# Mutating a minibinder against a tail tube protein

The target is a tail tube protein from unclassified Caudoviricetes.

Target sequence: MEKLRRIMIGEKTYPFKIDLNVLEMVQEKYGSVKAFERELFGWRYRKDAEGKQMYSSDGVPMIYIVEPAVTAVKMILPAAVMEGLQIEADEHNRQMEEITEDYILHNCNVPYMDLCVMLQEEFSRCFAAKK

Starting binder: ESEEKLEKRVIRILSFIGFDARLLYREPDSGIWFFYAPDKGRLIRYDASTGEAEPARREDFGSEELLERKLEELRRR

Here is the predicted structure of the unmutated complex.
Amino acid sequence: MEKLRRIMIGEKTYPFKIDLNVLEMVQEKYGSVKAFERELFGWRYRKDAEGKQMYSSDGVPMIYIVEPAVTAVKMILPAAVMEGLQIEADEHNRQMEEITEDYILHNCNVPYMDLCVMLQEEFSRCFAAKK
Amino acid sequence: ESEEKLEKRVIRILSFIGFDARLLYREPDSGIWFFYAPDKGRLIRYDASTGEAEPARREDFGSEELLERKLEELRRR
Repeated sequence: MEKLRRIMIGEKTYPFKIDLNVLEMVQEKYGSVKAFERELFGWRYRKDAEGKQMYSSDGVPMIYIVEPAVTAVKMILPAAVMEGLQIEADEHNRQMEEITEDYILHNCNVPYMDLCVMLQEEFSRCFAAKK
Repeated sequence: ESEEKLEKRVIRILSFIGFDARLLYREPDSGIWFFYAPDKGRLIRYDASTGEAEPARREDFGSEELLERKLEELRRR
């Protein structure tokens, strides 16, 4: 079937996948997948002096594009890697490799913005219409 | 973050708020990028130095001739 994307963690590459199992965790923590997407892609509503969201005269949100949120990356990276490992373990009829969230976070040496792009691209695949 | 990566990220963000937009033009040396959403006929101004993104008017582009040229180039892609 389609090969999983991989990411370097420590001395070797690991599979990672964002699928319904990962999205369920996202929804539970963030309340909605859309709220998480704002954090992962890095944007916020601009607010007026009273703290209300700003809109143009024709109702379009005015926004502020920022760096992707580290907390979002820290949440989804280990979840995606563990999902990828589980998929590969199931495919080969074996137990998933034991790995911790802390190990993944401490040993992912991919530059932060490159890591963000990898996760954003995988996340976007969940919503792409493909056959 | 490279300009190519930032462009893709901005396009995705704009889709979140309802625009199927494509990069139209990067102004030289200003940090200002213009995106265009053809299905809605909307120009969007993004200031890479401040992070601000908002709808723009055609007058904000500063040159009607250049704007029309860039729009034609975009339609041909």

All structures and outcomes here are computed predictions, not laboratory measurements.

## I13L and G51A

Q: Where does this variant stand against the starting binder?

A: Far behind, with no reliable binding mode predicted. I13, in the binder's first helix, normally nestles against target F41, W43 and I65, while G51, in its fourth strand, pairs backbones with I65. Leucine's different branching or alanine's added methyl could spoil the fit.

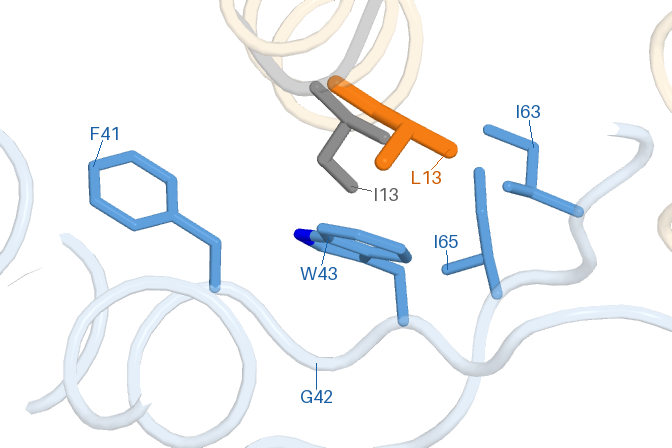
I13L near target F41, W43 and I65, with the old side chain gray, the new one orange and target residues blue. Only one of the repeated predictions is pictured each time, with dashes for its possible hydrogen bonds; the description keeps to bonds found in a majority of the models.

## V10Y and E54W

Q: Should I worry that these mutations wreck binding?

A: Yes, binding is predicted to worsen greatly. Helix residue 10 still touches target I65 and strand residue 54 still touches M62, but tryptophan cannot keep glutamate's salt bridge to target R46. Binder K5 also loses its bridge to target D114.

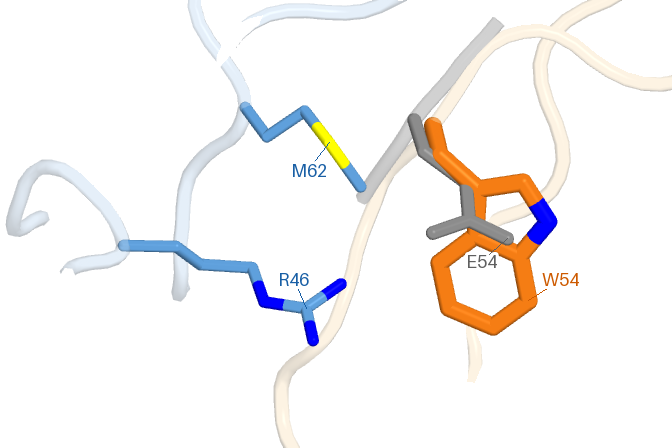
E54W beside target R46 and M62.

## E1L, K5W and R9L

Q: Weaker or stronger with these mutations?

A: Much weaker, by prediction. Binder R9 hydrogen-bonds to the backbone of target F41 and V66, and K5 pairs with D114. The hydrophobic replacements make none of these bonds, and positions 1 and 5 now meet target E67.

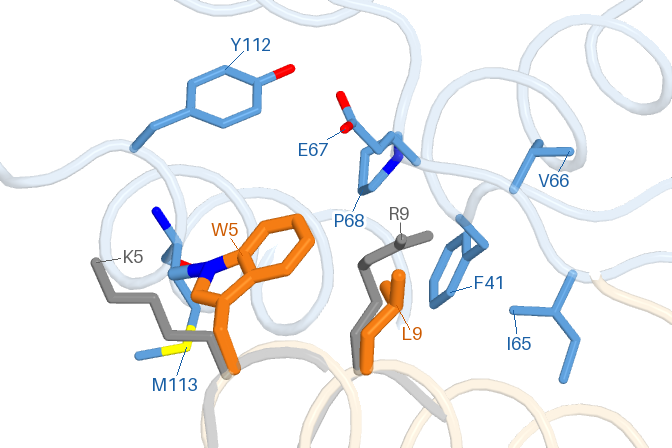
R9L and K5W near target F41, V66, E67 and M113, with the old binder laid onto the new pose.

## K5Q and F19Y

Q: Where does this variant stand relative to the incumbent, still the starting binder?

A: Ahead in predicted binding, so it becomes the incumbent. Q5 trades the salt bridge to target D114 for a hydrogen bond and stays against V117. Loop residue Y19 keeps the contact with target V60, and its hydroxyl can now bond to D58. Either mutation may supply the gain.

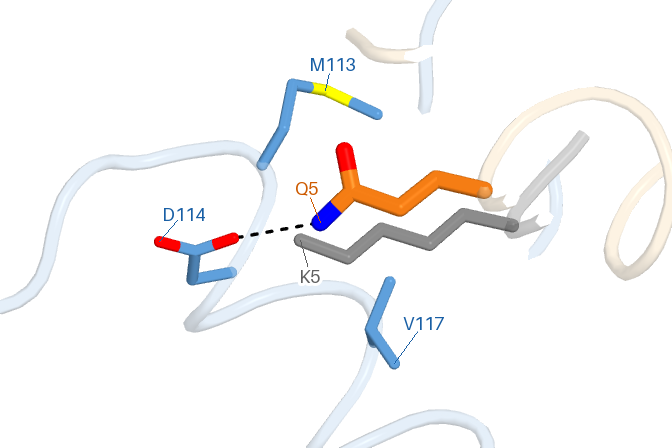
K5Q beside target M113, D114 and V117.

## R9Q, I17V and E54S

Q: Could these mutations ruin binding?

A: Yes, a large loss is predicted. The shorter Q9 only grazes the target backbone that arginine bonded to, and S54 gives up the bridge to target R46. Helix residue V17 still lies against target W43, so the lost polar bonds seem the likelier cause.

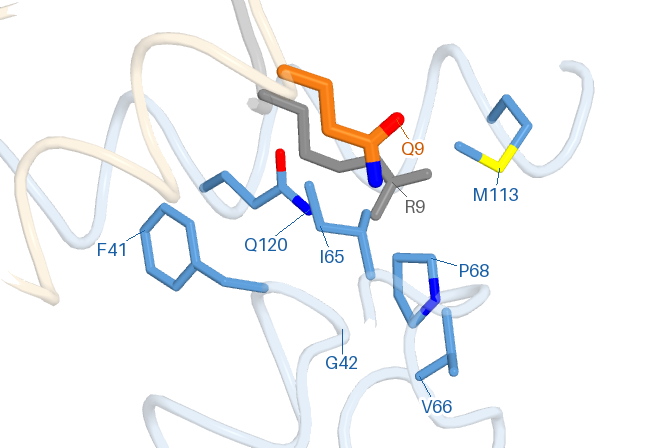
R9Q near target F41, V66 and P68.

## R9Y and Y46W

Q: Is this binder weaker or stronger?

A: It is predicted to be much weaker. Yet Y9 bonds to the backbone of target F41, G42 and V66, and W46, in the third strand, keeps tyrosine's contact with I65. Binder E1 and Q5 lose touch with target M113 and V117, perhaps because the rings displace the helix.

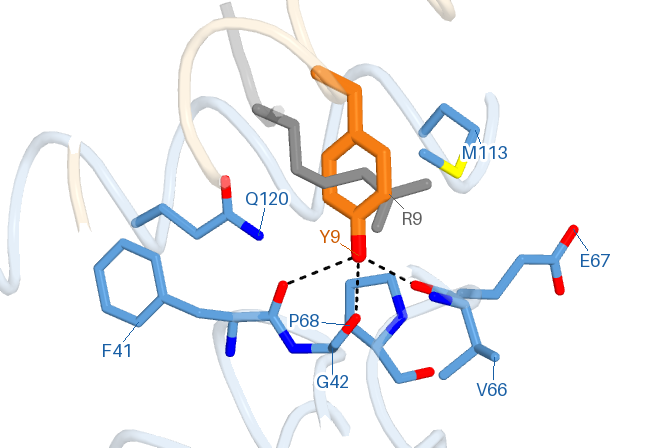
R9Y near target F41, G42 and V66.

## I13A and E54N

Q: How does this variant compare with the incumbent?

A: It falls far behind in predicted binding. A13 reaches target W43 but no longer F41 or I65, probably leaving a hydrophobic hollow unfilled. N54 replaces the salt bridge to target R46 with a hydrogen bond.

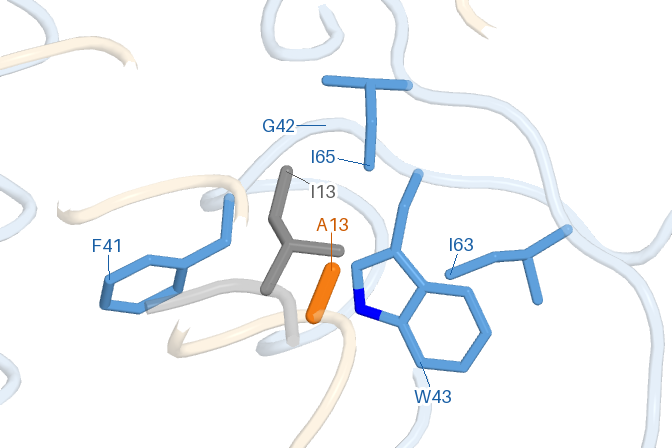
I13A near target F41, W43 and I65.

## R12Q, F16Q and P55G

Q: Need I worry about binding here?

A: No, binding is predicted to improve, and this becomes the incumbent. On the helix, Q12 keeps target F41 but releases S124, while Q16 keeps E37 and F41 and adds a hydrogen bond to W43. G55 gains a backbone hydrogen bond to target S56, possibly helped by glycine's flexibility. Binder R42 bonds to the backbone of target D58, while Y19 loses its bond to that residue. No single mutation can be credited.

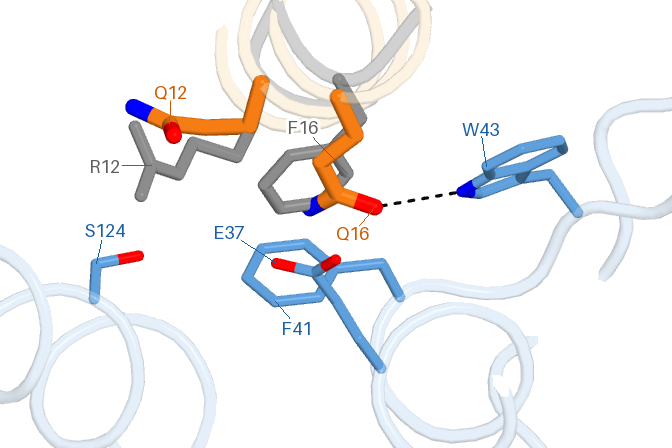
F16Q and R12Q near target E37, F41, W43 and S124.

## I13F and I17V

Q: Weaker or stronger with this pair?

A: Far weaker in the prediction, which finds no dependable placement. Phenylalanine may be too bulky for the space among target F41, W43 and I65, while valine shortens the side chain that met W43 and P61.

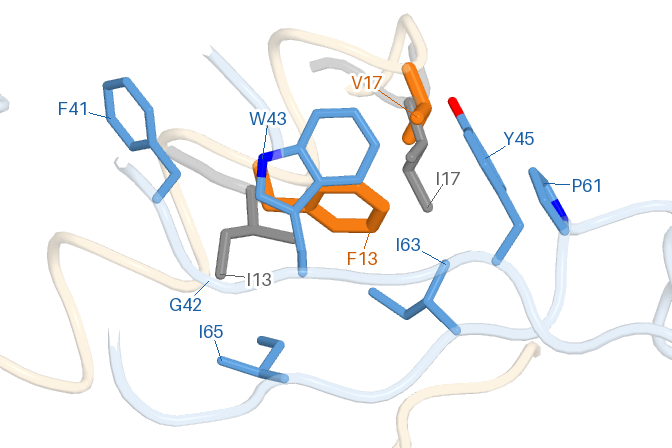
I13F and I17V near target F41, W43, P61 and I65.

## Q16M and E54Y

Q: Where does this variant stand against the incumbent?

A: About level in predicted binding, so the incumbent stays. M16 touches target W43 without the hydrogen bond, and Y54 keeps M62 without the bridge to R46. Neither bond appears essential, though the mutations could offset each other.

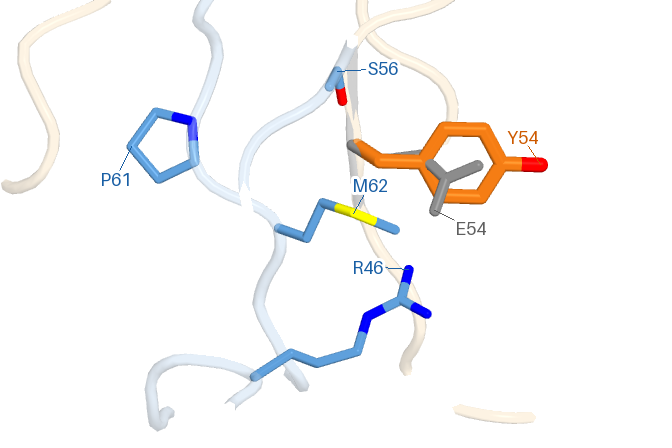
E54Y beside target R46 and M62.

## R9E, E52S and E54V

Q: Should I fear for binding with these mutations?

A: Yes, predicted binding drops sharply, and no convincing complex emerges. Glutamate cannot donate R9's hydrogen bonds to the target backbone. Replacing strand residues E52 and E54 also removes the acids paired with target R46.

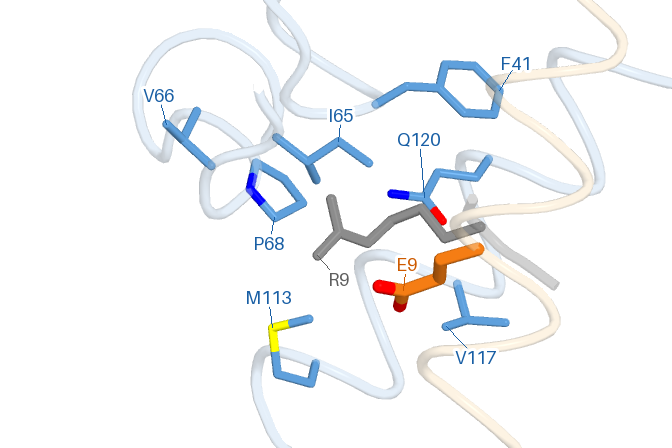
R9E near target F41, V66 and P68.

## R9H, E52V and E54L

Q: Does this binder come out weaker or stronger?

A: Much weaker, as modelled. H9 bonds to the backbone of target F41 but misses V66 and P68. V52 and L54 still touch target Y64 and M62 respectively, but offer R46 no countercharge.

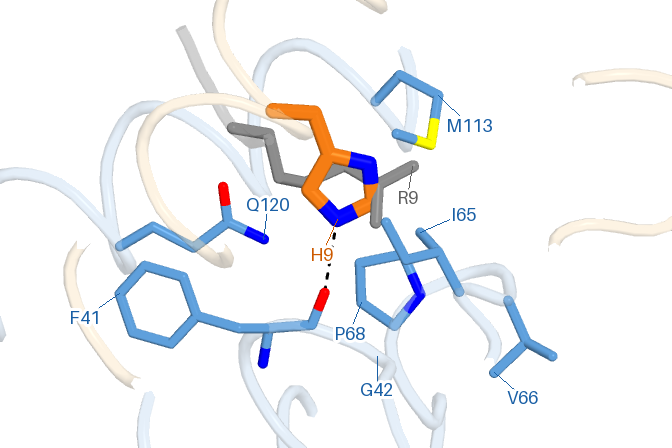
R9H near target F41, V66 and P68.

## Q12A, T50S and E52R

Q: Where do these mutations leave the binder?

A: Roughly level with the incumbent in predicted binding, and they are not kept. A12 still meets target F41, and loop residue 50 skims Y64 as before. R52 puts a positive charge near target R46 yet still rests against it and Y64, suggesting that contact matters more than charge here.

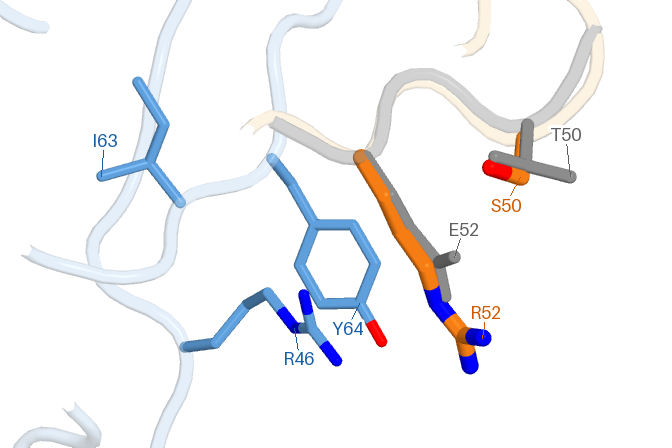
E52R and T50S near target R46 and Y64.

## E1K, L43H and E54K

Q: Might these mutations harm binding?

A: Yes, binding is predicted to worsen. K1 loses target M113, and K54 keeps M62 but cannot bridge to R46. Strand residue 43 only brushes target D58 either way. Since Y54 was tolerated, the lost bridge alone is an unlikely explanation.

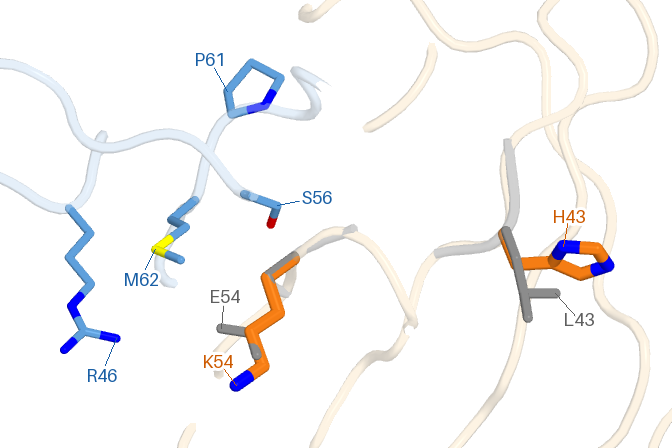
E54K and L43H, shown with target R46 and M62.

## V10A and A53L

Q: Weaker or stronger this time?

A: Neither, as predicted binding is about the same, and the incumbent stays. A10 largely lets go of target I65. L53 preserves alanine's backbone bonds to target R46 and I63, which plausibly depend little on the side chain.

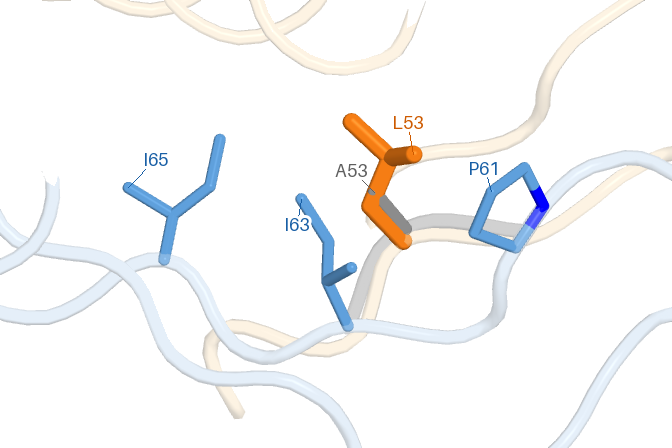
A53L beside target P61, I63 and I65.

## R9A, E52S and A56V

Q: How does this variant stand relative to the incumbent?

A: Behind in predicted binding. A9 makes no lasting contact, and binder E1 and Q5 lose target M113, D114 and V117, suggesting a loosened helix end. S52 keeps target Y64 but loses R46, while loop residue 56 remains marginal to D58.

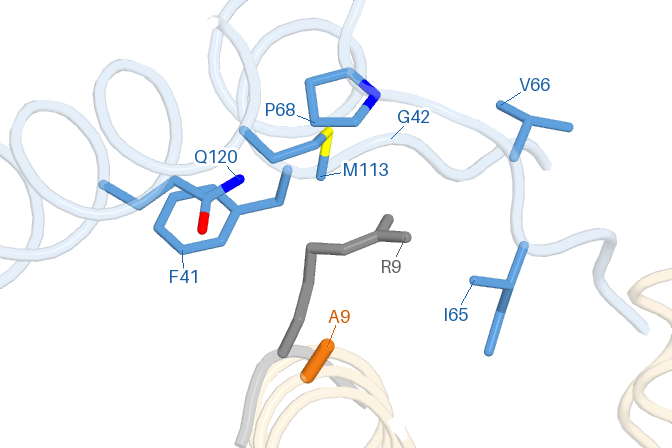
R9A near target F41, V66 and P68.

## What the target wants

The best design carries K5Q, R12Q, F16Q, F19Y and P55G. It has a confidently modelled interface and is predicted to bind far better than the start.

Final binder: ESEEQLEKRVIQILSQIGYDARLLYREPDSGIWFFYAPDKGRLIRYDASTGEAEGARREDFGSEELLERKLEELRRR

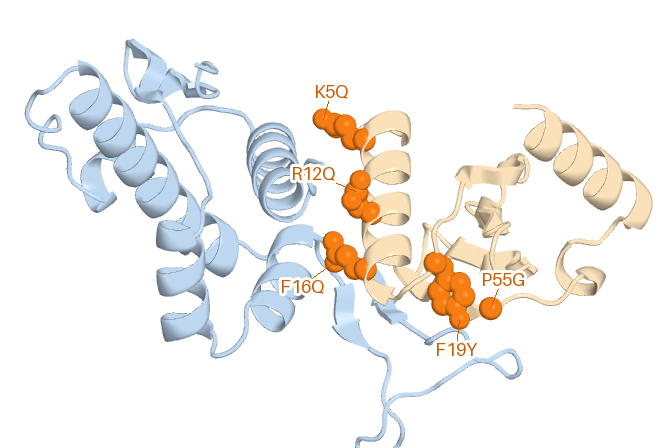
The final complex, with the target pale blue, the binder pale orange and side chains that differ from the start as orange spheres.

On the binder's helix, the predictions favor arginine at 9, bonding to the backbone of target F41 and V66, and isoleucines at 13 and 17 against the hydrophobic patch around W43. Every variant altering these positions fares worse, though always alongside other mutations. Glutamine suits 5, 12 and 16, with alanine tolerated at 12 and methionine at 16. Tyrosine at 19 covers target V60.

Along the binder's fourth strand, the predictions favor keeping the backbone bonds from G51, A53 and G55 to target I65, I63 and S56. Glutamates at 52 and 54 complement target R46, and either can be replaced in some combinations. They argue against removing both acids while also replacing R9, against reshaping I13, and, more tentatively, against larger aromatic side chains at 10 and 46 beside target I65.